The target was a Tox-GHH domain-containing protein from Lachnospiraceae.

Target sequence: MSRRTSEASKAIREAWVTEQQLVLEGKGTRDWTPEQQQSIIDKGKSYDDEGKAFEGHHMKSAEAYPEYQGHSKNIQFLSRIEHQEAYGGSYRNHTNGYYDSETHLTIDFGENIYIPCEVIALSNPVTCLSFNEIIEEKPLEQKLERKTNY

Starting minibinder sequence: MSELERKKAEWDEALRARDYERAFRTAVEAAGARSKASILRVYLRFSAFVRDQGGSPEDLAEVRRVYPRFLQ

All structures and effects on binding were computed predictions, not measurements.

Under K8L, in the binder's first helix, predicted affinity for the target went down. Lys8 had rested against the target's Phe131, and the mutant could not be placed reliably. The shorter, branched leucine may have covered that ring less well than a flexible lysine.

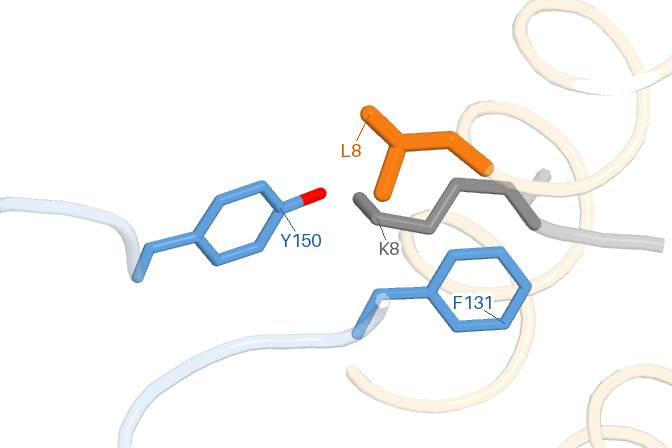
K8L near the target's Phe131, with the old side chain gray, the new one orange and target residues blue. These views use one predicted model apiece and draw its polar contacts as dashes; the discussion ignores those that don't recur across predictions.

For the R45H mutant, in helix 3, predicted binding improved greatly. Arg45 had formed a salt bridge with the target's Asp42 and hydrogen bonds to its backbone at Glu133, Glu136 and Lys138. Histidine gave these up, kept contact with the target's Ile134 and added Cys128, while neighboring binder residues gained contacts along the target loop from Pro125 to Thr127. A compact ring probably let the helix settle against this loop. This became the best design so far.

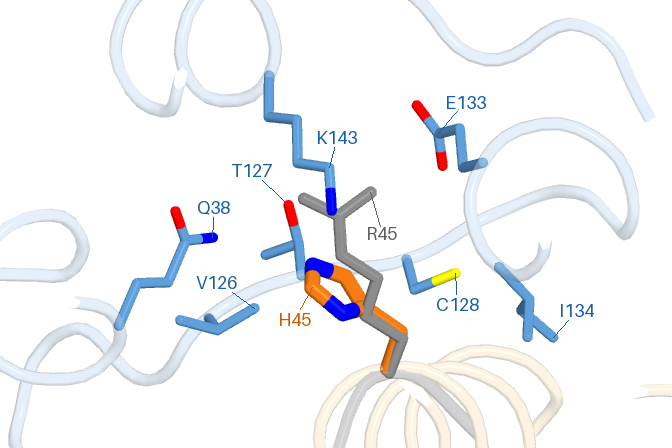
R45H among the target's Cys128, Glu133 and Ile134.

Once H45W was made, the binder was expected to grip far more loosely than the best design so far. No credible complex emerged, suggesting that tryptophan was too large for the space beside the target's Cys128 and Ile134. His45 stayed.

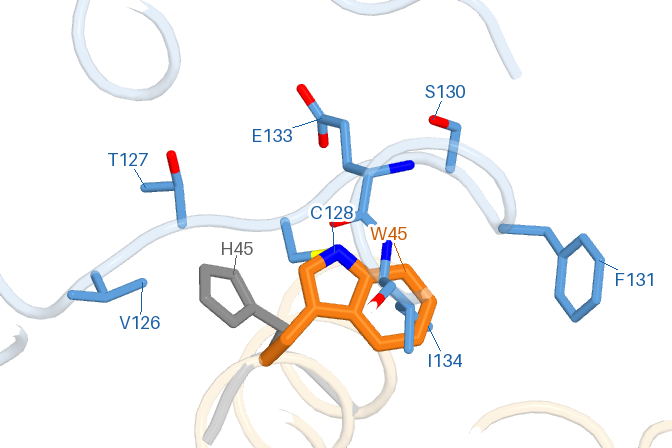
H45W beside the target's Cys128 and Ile134.

Bearing W11F in helix 1 and L44Q in helix 3, the binder was predicted to bind much less strongly. Trp11 had lain against the target's Phe131 and Ile134, and Leu44 against its Val126. Both mutations reduced nonpolar surface, but with no dependable structure neither could be blamed alone. The pair was dropped.

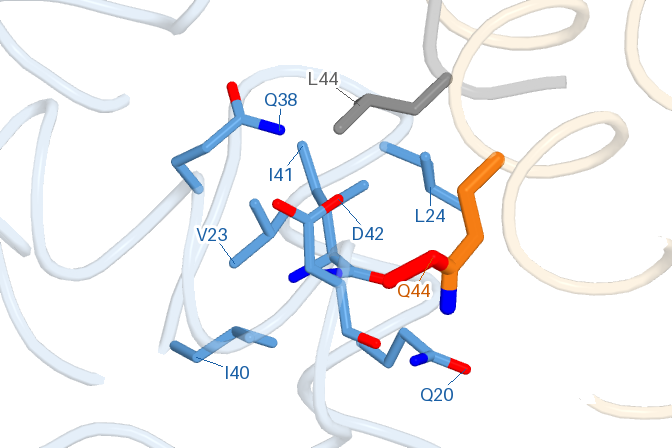
L44Q near the target's Gln20, Leu24 and Ile41.

As for L40K, in helix 3, the binder ended up far worse in modelled binding, and Leu40 was retained. The leucine had only grazed the target's Gln20, Leu24 and Ile41. The mutant's position was uncertain, and such light contacts did not explain so large a loss.

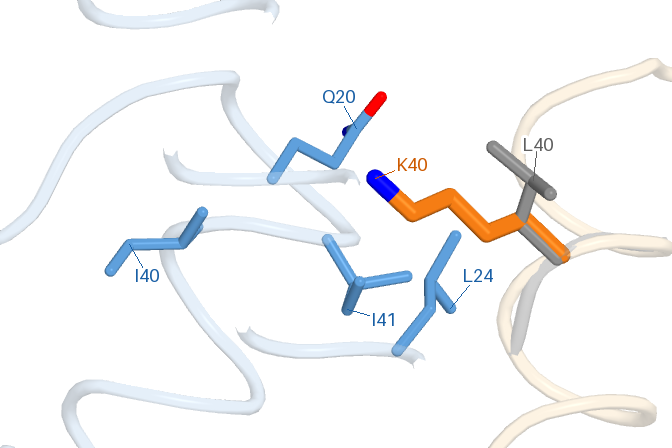
L40K near the target's Gln20, Leu24 and Ile41.

The computed outcome of A48I, in helix 3, was a much less stable complex. Alanine had touched the target's Thr127, and isoleucine also reached Leu24 and Cys128. However, the binder's Leu44, Arg51 and Arg64 lost their respective contacts with the target's Val126, Pro125 and Glu25. The added bulk seemed to disturb its neighbors, and the mutant was set aside.

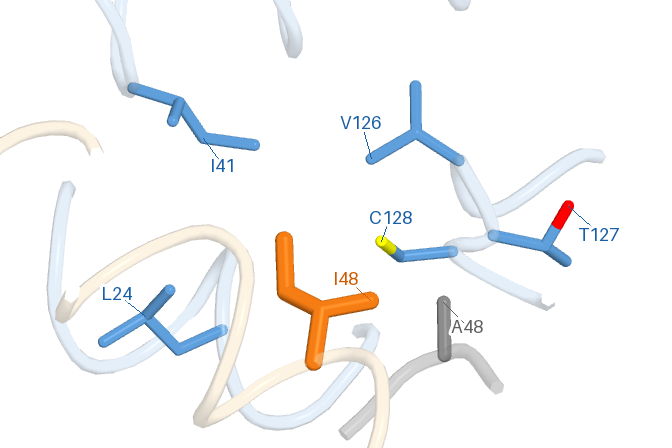
A48I among the target's Leu24, Thr127 and Cys128.

Under W11F, R18K and A48I together, predicted affinity fell, and none was kept. Phe11 preserved tryptophan's contacts with the target's Phe131 and Ile134, while binder loop position 18 had no stable partner before or after. Ile48 spanned the target's Val126 to Cys128, but the binder's Leu44, Arg51 and Arg64 lost the same contacts as with A48I alone, perhaps outweighing gains elsewhere.

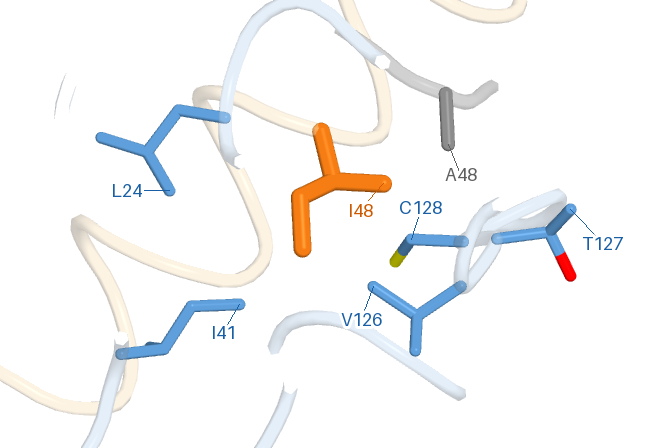
A48I beside the target's Val126, Thr127 and Cys128.

For the mutant combining K8R, L44Q and A48I, predicted binding improved. Arg8 still lay against the target's Phe131, but the binder shifted. Position 44 traded the target's Val126 for Leu24 and Ile41, and Ile48 nestled among the target's Leu24, Val126, Thr127 and Cys128. The binder's Tyr43 gained a hydrogen bond to the target's Gln21, while Arg41 and Arg51 bonded to the target backbone at Glu137 and Leu24. Isoleucine apparently suited this new arrangement, though no mutation could take sole credit. All three entered the best design so far.

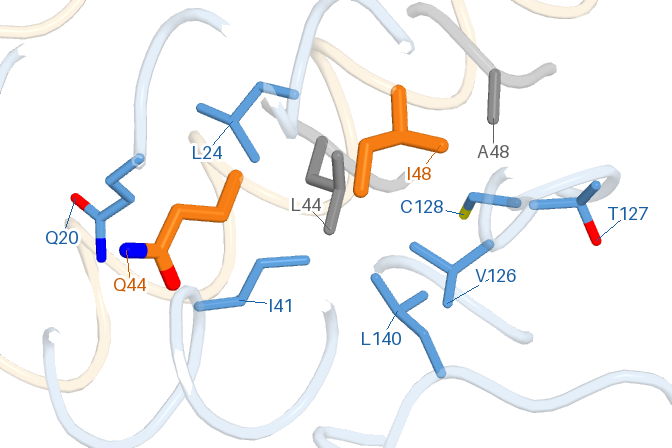
A48I and L44Q with the target's Leu24, Ile41 and Val126 to Cys128.

Once D12N and I48M were made, the modelled grip was looser than that of the best design so far. Position 12, in helix 1, made no lasting contact in either form. Met48 reached the target's Ile41 but let go of Thr127, so a flexible methionine may have fitted the loop less snugly than a branched isoleucine.

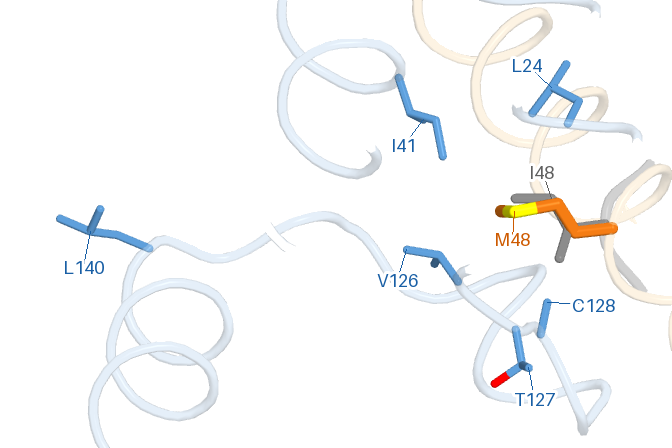
I48M among the target's Leu24, Ile41 and Thr127.

Bearing L4M, R51Q and L60I, the binder was predicted to bind far less strongly, and the set was discarded. No trustworthy complex was found. Leu4 in helix 1 and Leu60 in helix 4 had merely brushed the target, whereas Arg51 in helix 3 had hydrogen-bonded to its backbone at Leu24 and Val126. Losing arginine's reach was the likeliest cause.

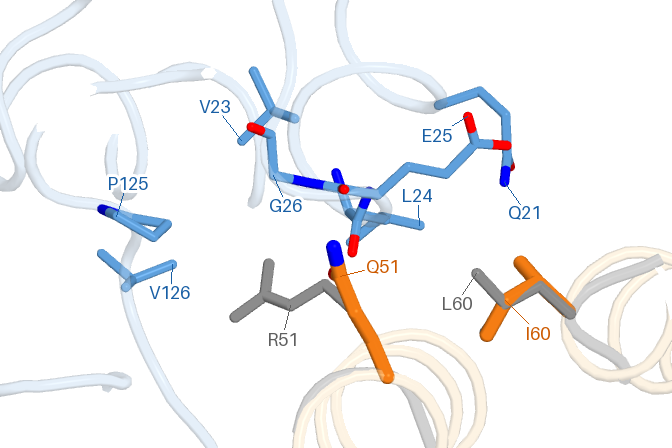
R51Q and L60I near the target's Leu24, Glu25 and Val126.

As for A31G in helix 2 and R64E in helix 4, the binder ended up binding worse in the prediction, and neither was adopted. Glycine lacked the methyl group that had met the target's Ile135, and Glu64 kept little of arginine's contact with the target's Gln21. Glycine may also have loosened its helix, and the target's nearby Glu25 may have repelled the new glutamate.

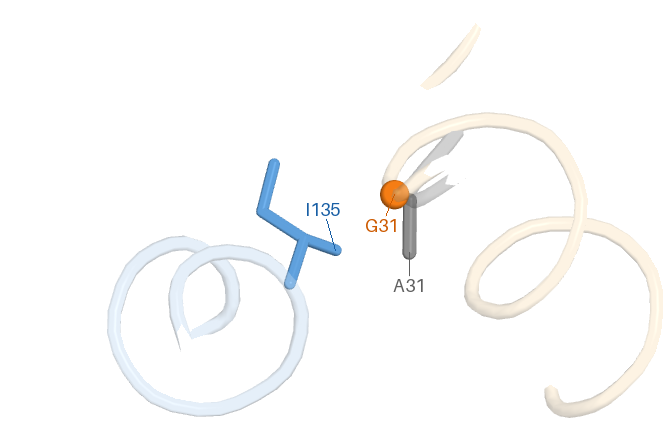
A31G beside the target's Ile135.

The predicted outcome of R8Y with A30Y was a greatly destabilized complex, so both were rejected. Arg8 and Ala30, the latter in helix 2, had shared the target's Phe131, with alanine also touching Ile135. The mutant had no well-defined placement, possibly because the bulky rings crowded a closely fitted patch.

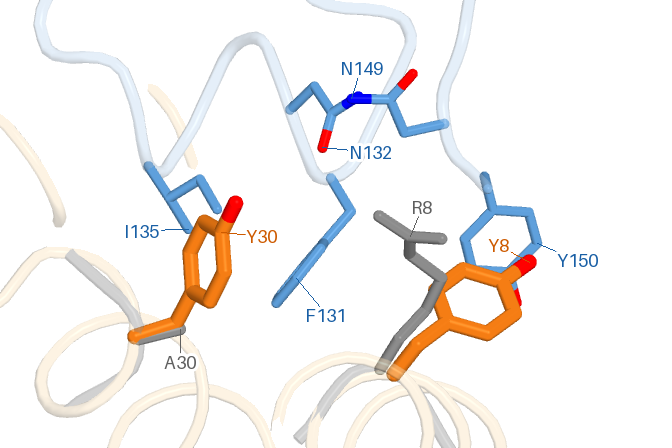
R8Y and A30Y around the target's Phe131 and Ile135.

Under L40K, now made on a design containing Arg8, Gln44 and Ile48, predicted affinity went up. Leu40 had no regular partner here, but lysine hydrogen-bonded to the target's Gln20. The binder's Arg64 also gained a salt bridge with the target's Glu25, although Arg41 lost its bond to the target backbone. The earlier shift had plausibly made a once harmful mutation useful, and Lys40 was carried forward.

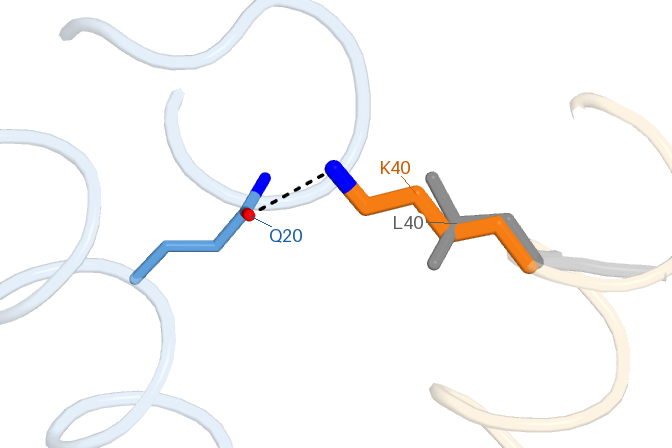
L40K beside the target's Gln20.

For the H45F, I48T and R51H mutant, predicted binding deteriorated sharply, leaving the best design so far unchanged. All three original residues had gripped the target's Val126 to Cys128 stretch, and no convincing complex remained. Histidine's polarity, isoleucine's nonpolar bulk and arginine's length vanished together, so their effects could not be separated.

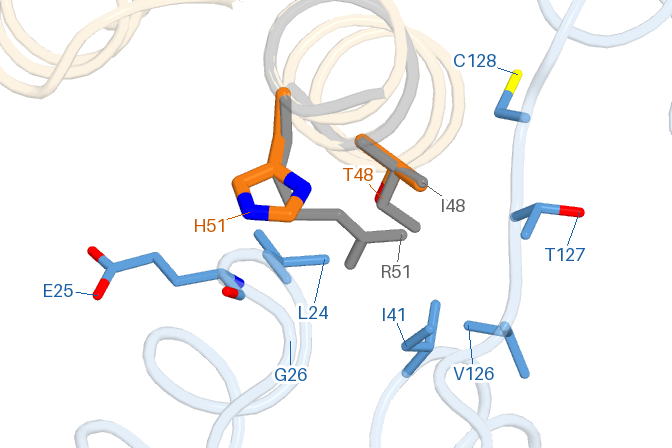
R51H and I48T near the target's Leu24, Val126 and Cys128.

Once W11F and Y43K were made, the binder was expected to grip more tightly. Phe11 covered the target's Phe131 and Ile134 as tryptophan had. In helix 3, Lys43 only skimmed the target's Gln21 and Leu24, giving up tyrosine's hydrogen bond and packing. Elsewhere, the binder's Gln44 replaced Lys40 in bonding to the target's Gln20, His45 left the target's Cys128 and bonded to its Glu133 backbone, and Leu4 met the target's Phe131. The benefit may have come from this wider adjustment. Both mutations joined the best design so far.

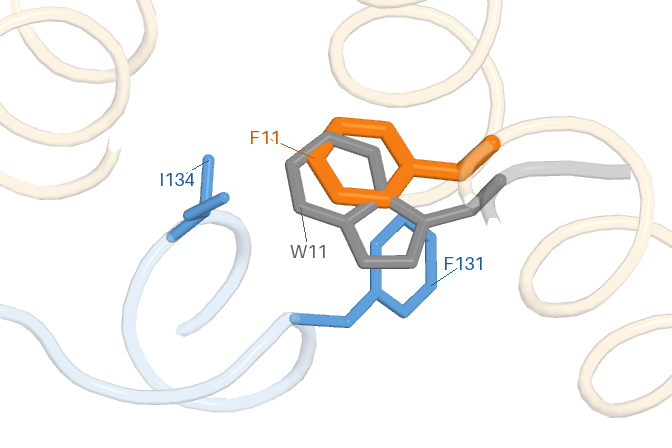
W11F beside the target's Phe131 and Ile134.

Bearing R8N and F11Y, the binder bound much less strongly in the computation, and both were abandoned. The mutant could not be positioned with confidence. Asparagine was perhaps too short to reproduce arginine's packing on the target's Phe131 and hydrogen bond to Asn132, while tyrosine may have pushed a hydroxyl into a nonpolar contact.

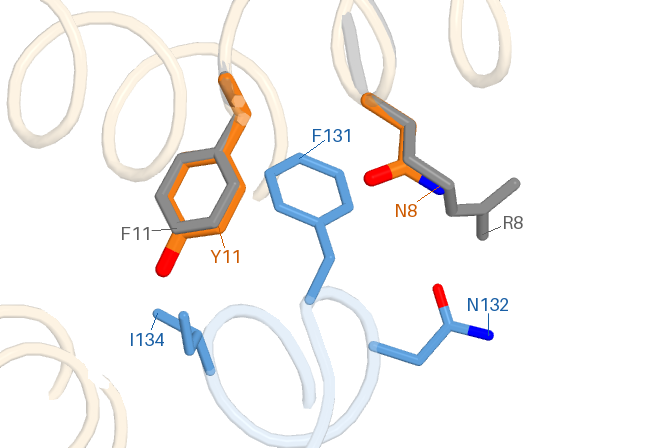
F11Y and R8N near the target's Phe131, Asn132 and Ile134.

As for F11P with D52M, predicted binding ended up far worse, and neither was retained. No reliable bound structure emerged. Proline removed the ring facing the target's Phe131 and Ile134 and probably distorted helix 1. In helix 3, Asp52 had touched the target's Thr127 and Leu129 and hydrogen-bonded to its Cys128 backbone, a role ill suited to methionine.

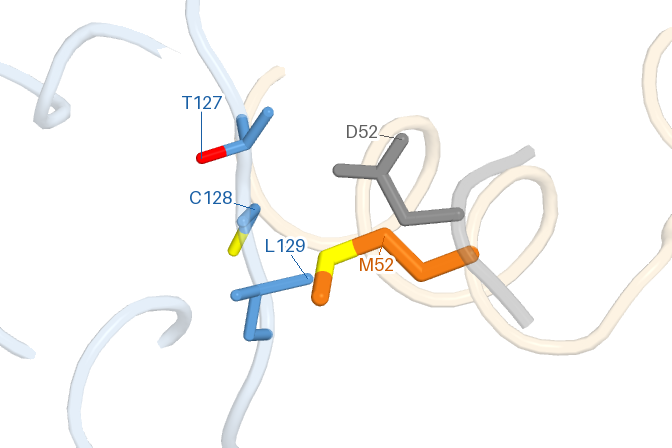
D52M beside the target's Thr127, Cys128 and Leu129.

The modelled outcome of R51E was severe destabilization of the complex, so Arg51 stayed. The mutant's placement was unresolved. Glutamate could not donate hydrogen bonds to the target backbone at Leu24 and Val126 as arginine had, and its charge probably clashed with the target's Glu25.

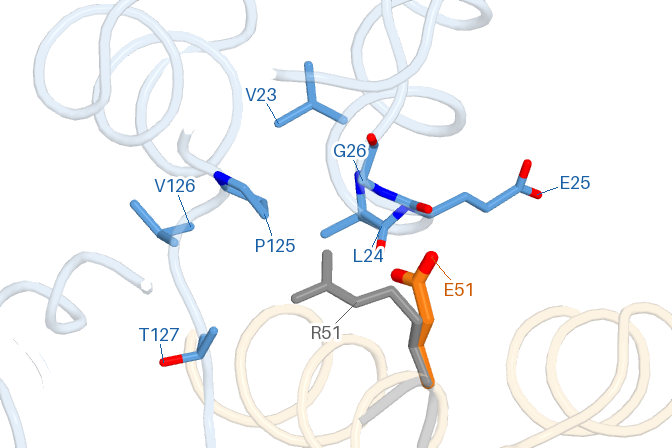
R51E near the target's Leu24, Glu25 and Val126.

Under R51M and L60I, predicted affinity went down, and the pair was not kept. Met51 still leaned on the target's Glu25 but lost the backbone hydrogen bonds and the contact with its Gly26. Binder position 60 only swapped a faint touch on the target's Glu25 for one on Gln21. A long side chain without arginine's polar tip was apparently insufficient.

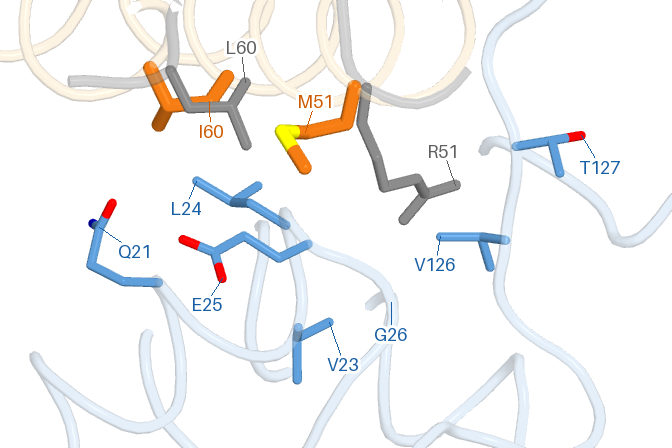
R51M and L60I near the target's Gln21, Glu25 and Val126.

The best design overall carried K8R, W11F, L40K, Y43K, L44Q, R45H and A48I. It was predicted to bind far better than the starting design, with a confidently modelled interface.

Final sequence: MSELERKRAEFDEALRARDYERAFRTAVEAAGARSKASIKRVKQHFSIFVRDQGGSPEDLAEVRRVYPRFLQ

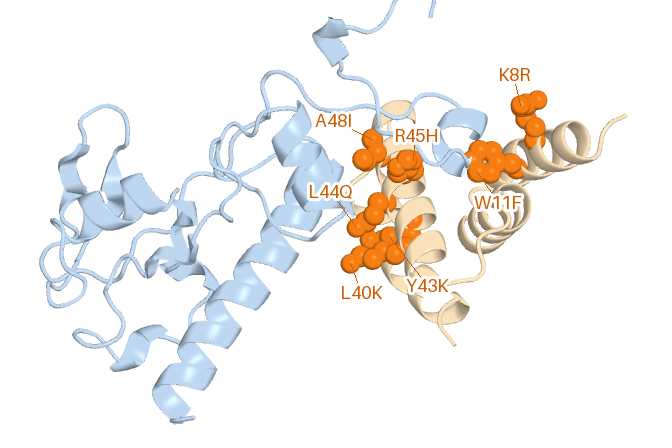
The final complex, with the target pale blue, the binder pale orange and side chains that differ from the start as orange spheres.

The predictions favored a binder that held two regions of the target. The nonpolar patch of Phe131, Ile134 and Ile135 was covered by the binder's aromatic Phe11, Phe46 and Phe49, a long, basic side chain at position 8, and small alanines at 30 and 31. The target's Leu24 and its loop from Val126 to Leu129 were held by helix 3, with a branched isoleucine at 48 and with Arg51 and Asp52 bonding to target backbone. Between these regions, a compact histidine at binder position 45 gave the clearest single gain. The binder's Gln44 bonded to the target's Gln20, while Arg41 and Arg64 paired with the target's Glu137 and Glu25.

The predictions disfavored replacing the binder's Arg51, or putting tryptophan at 45 or leucine at 8. On evidence from combined mutations only, they also disfavored tyrosine or proline at 11, bulk at 30, glycine at 31 and an acid at 64. Ile48 and Lys40 were favored only alongside other changes, so each side chain had to be judged together with its neighbors.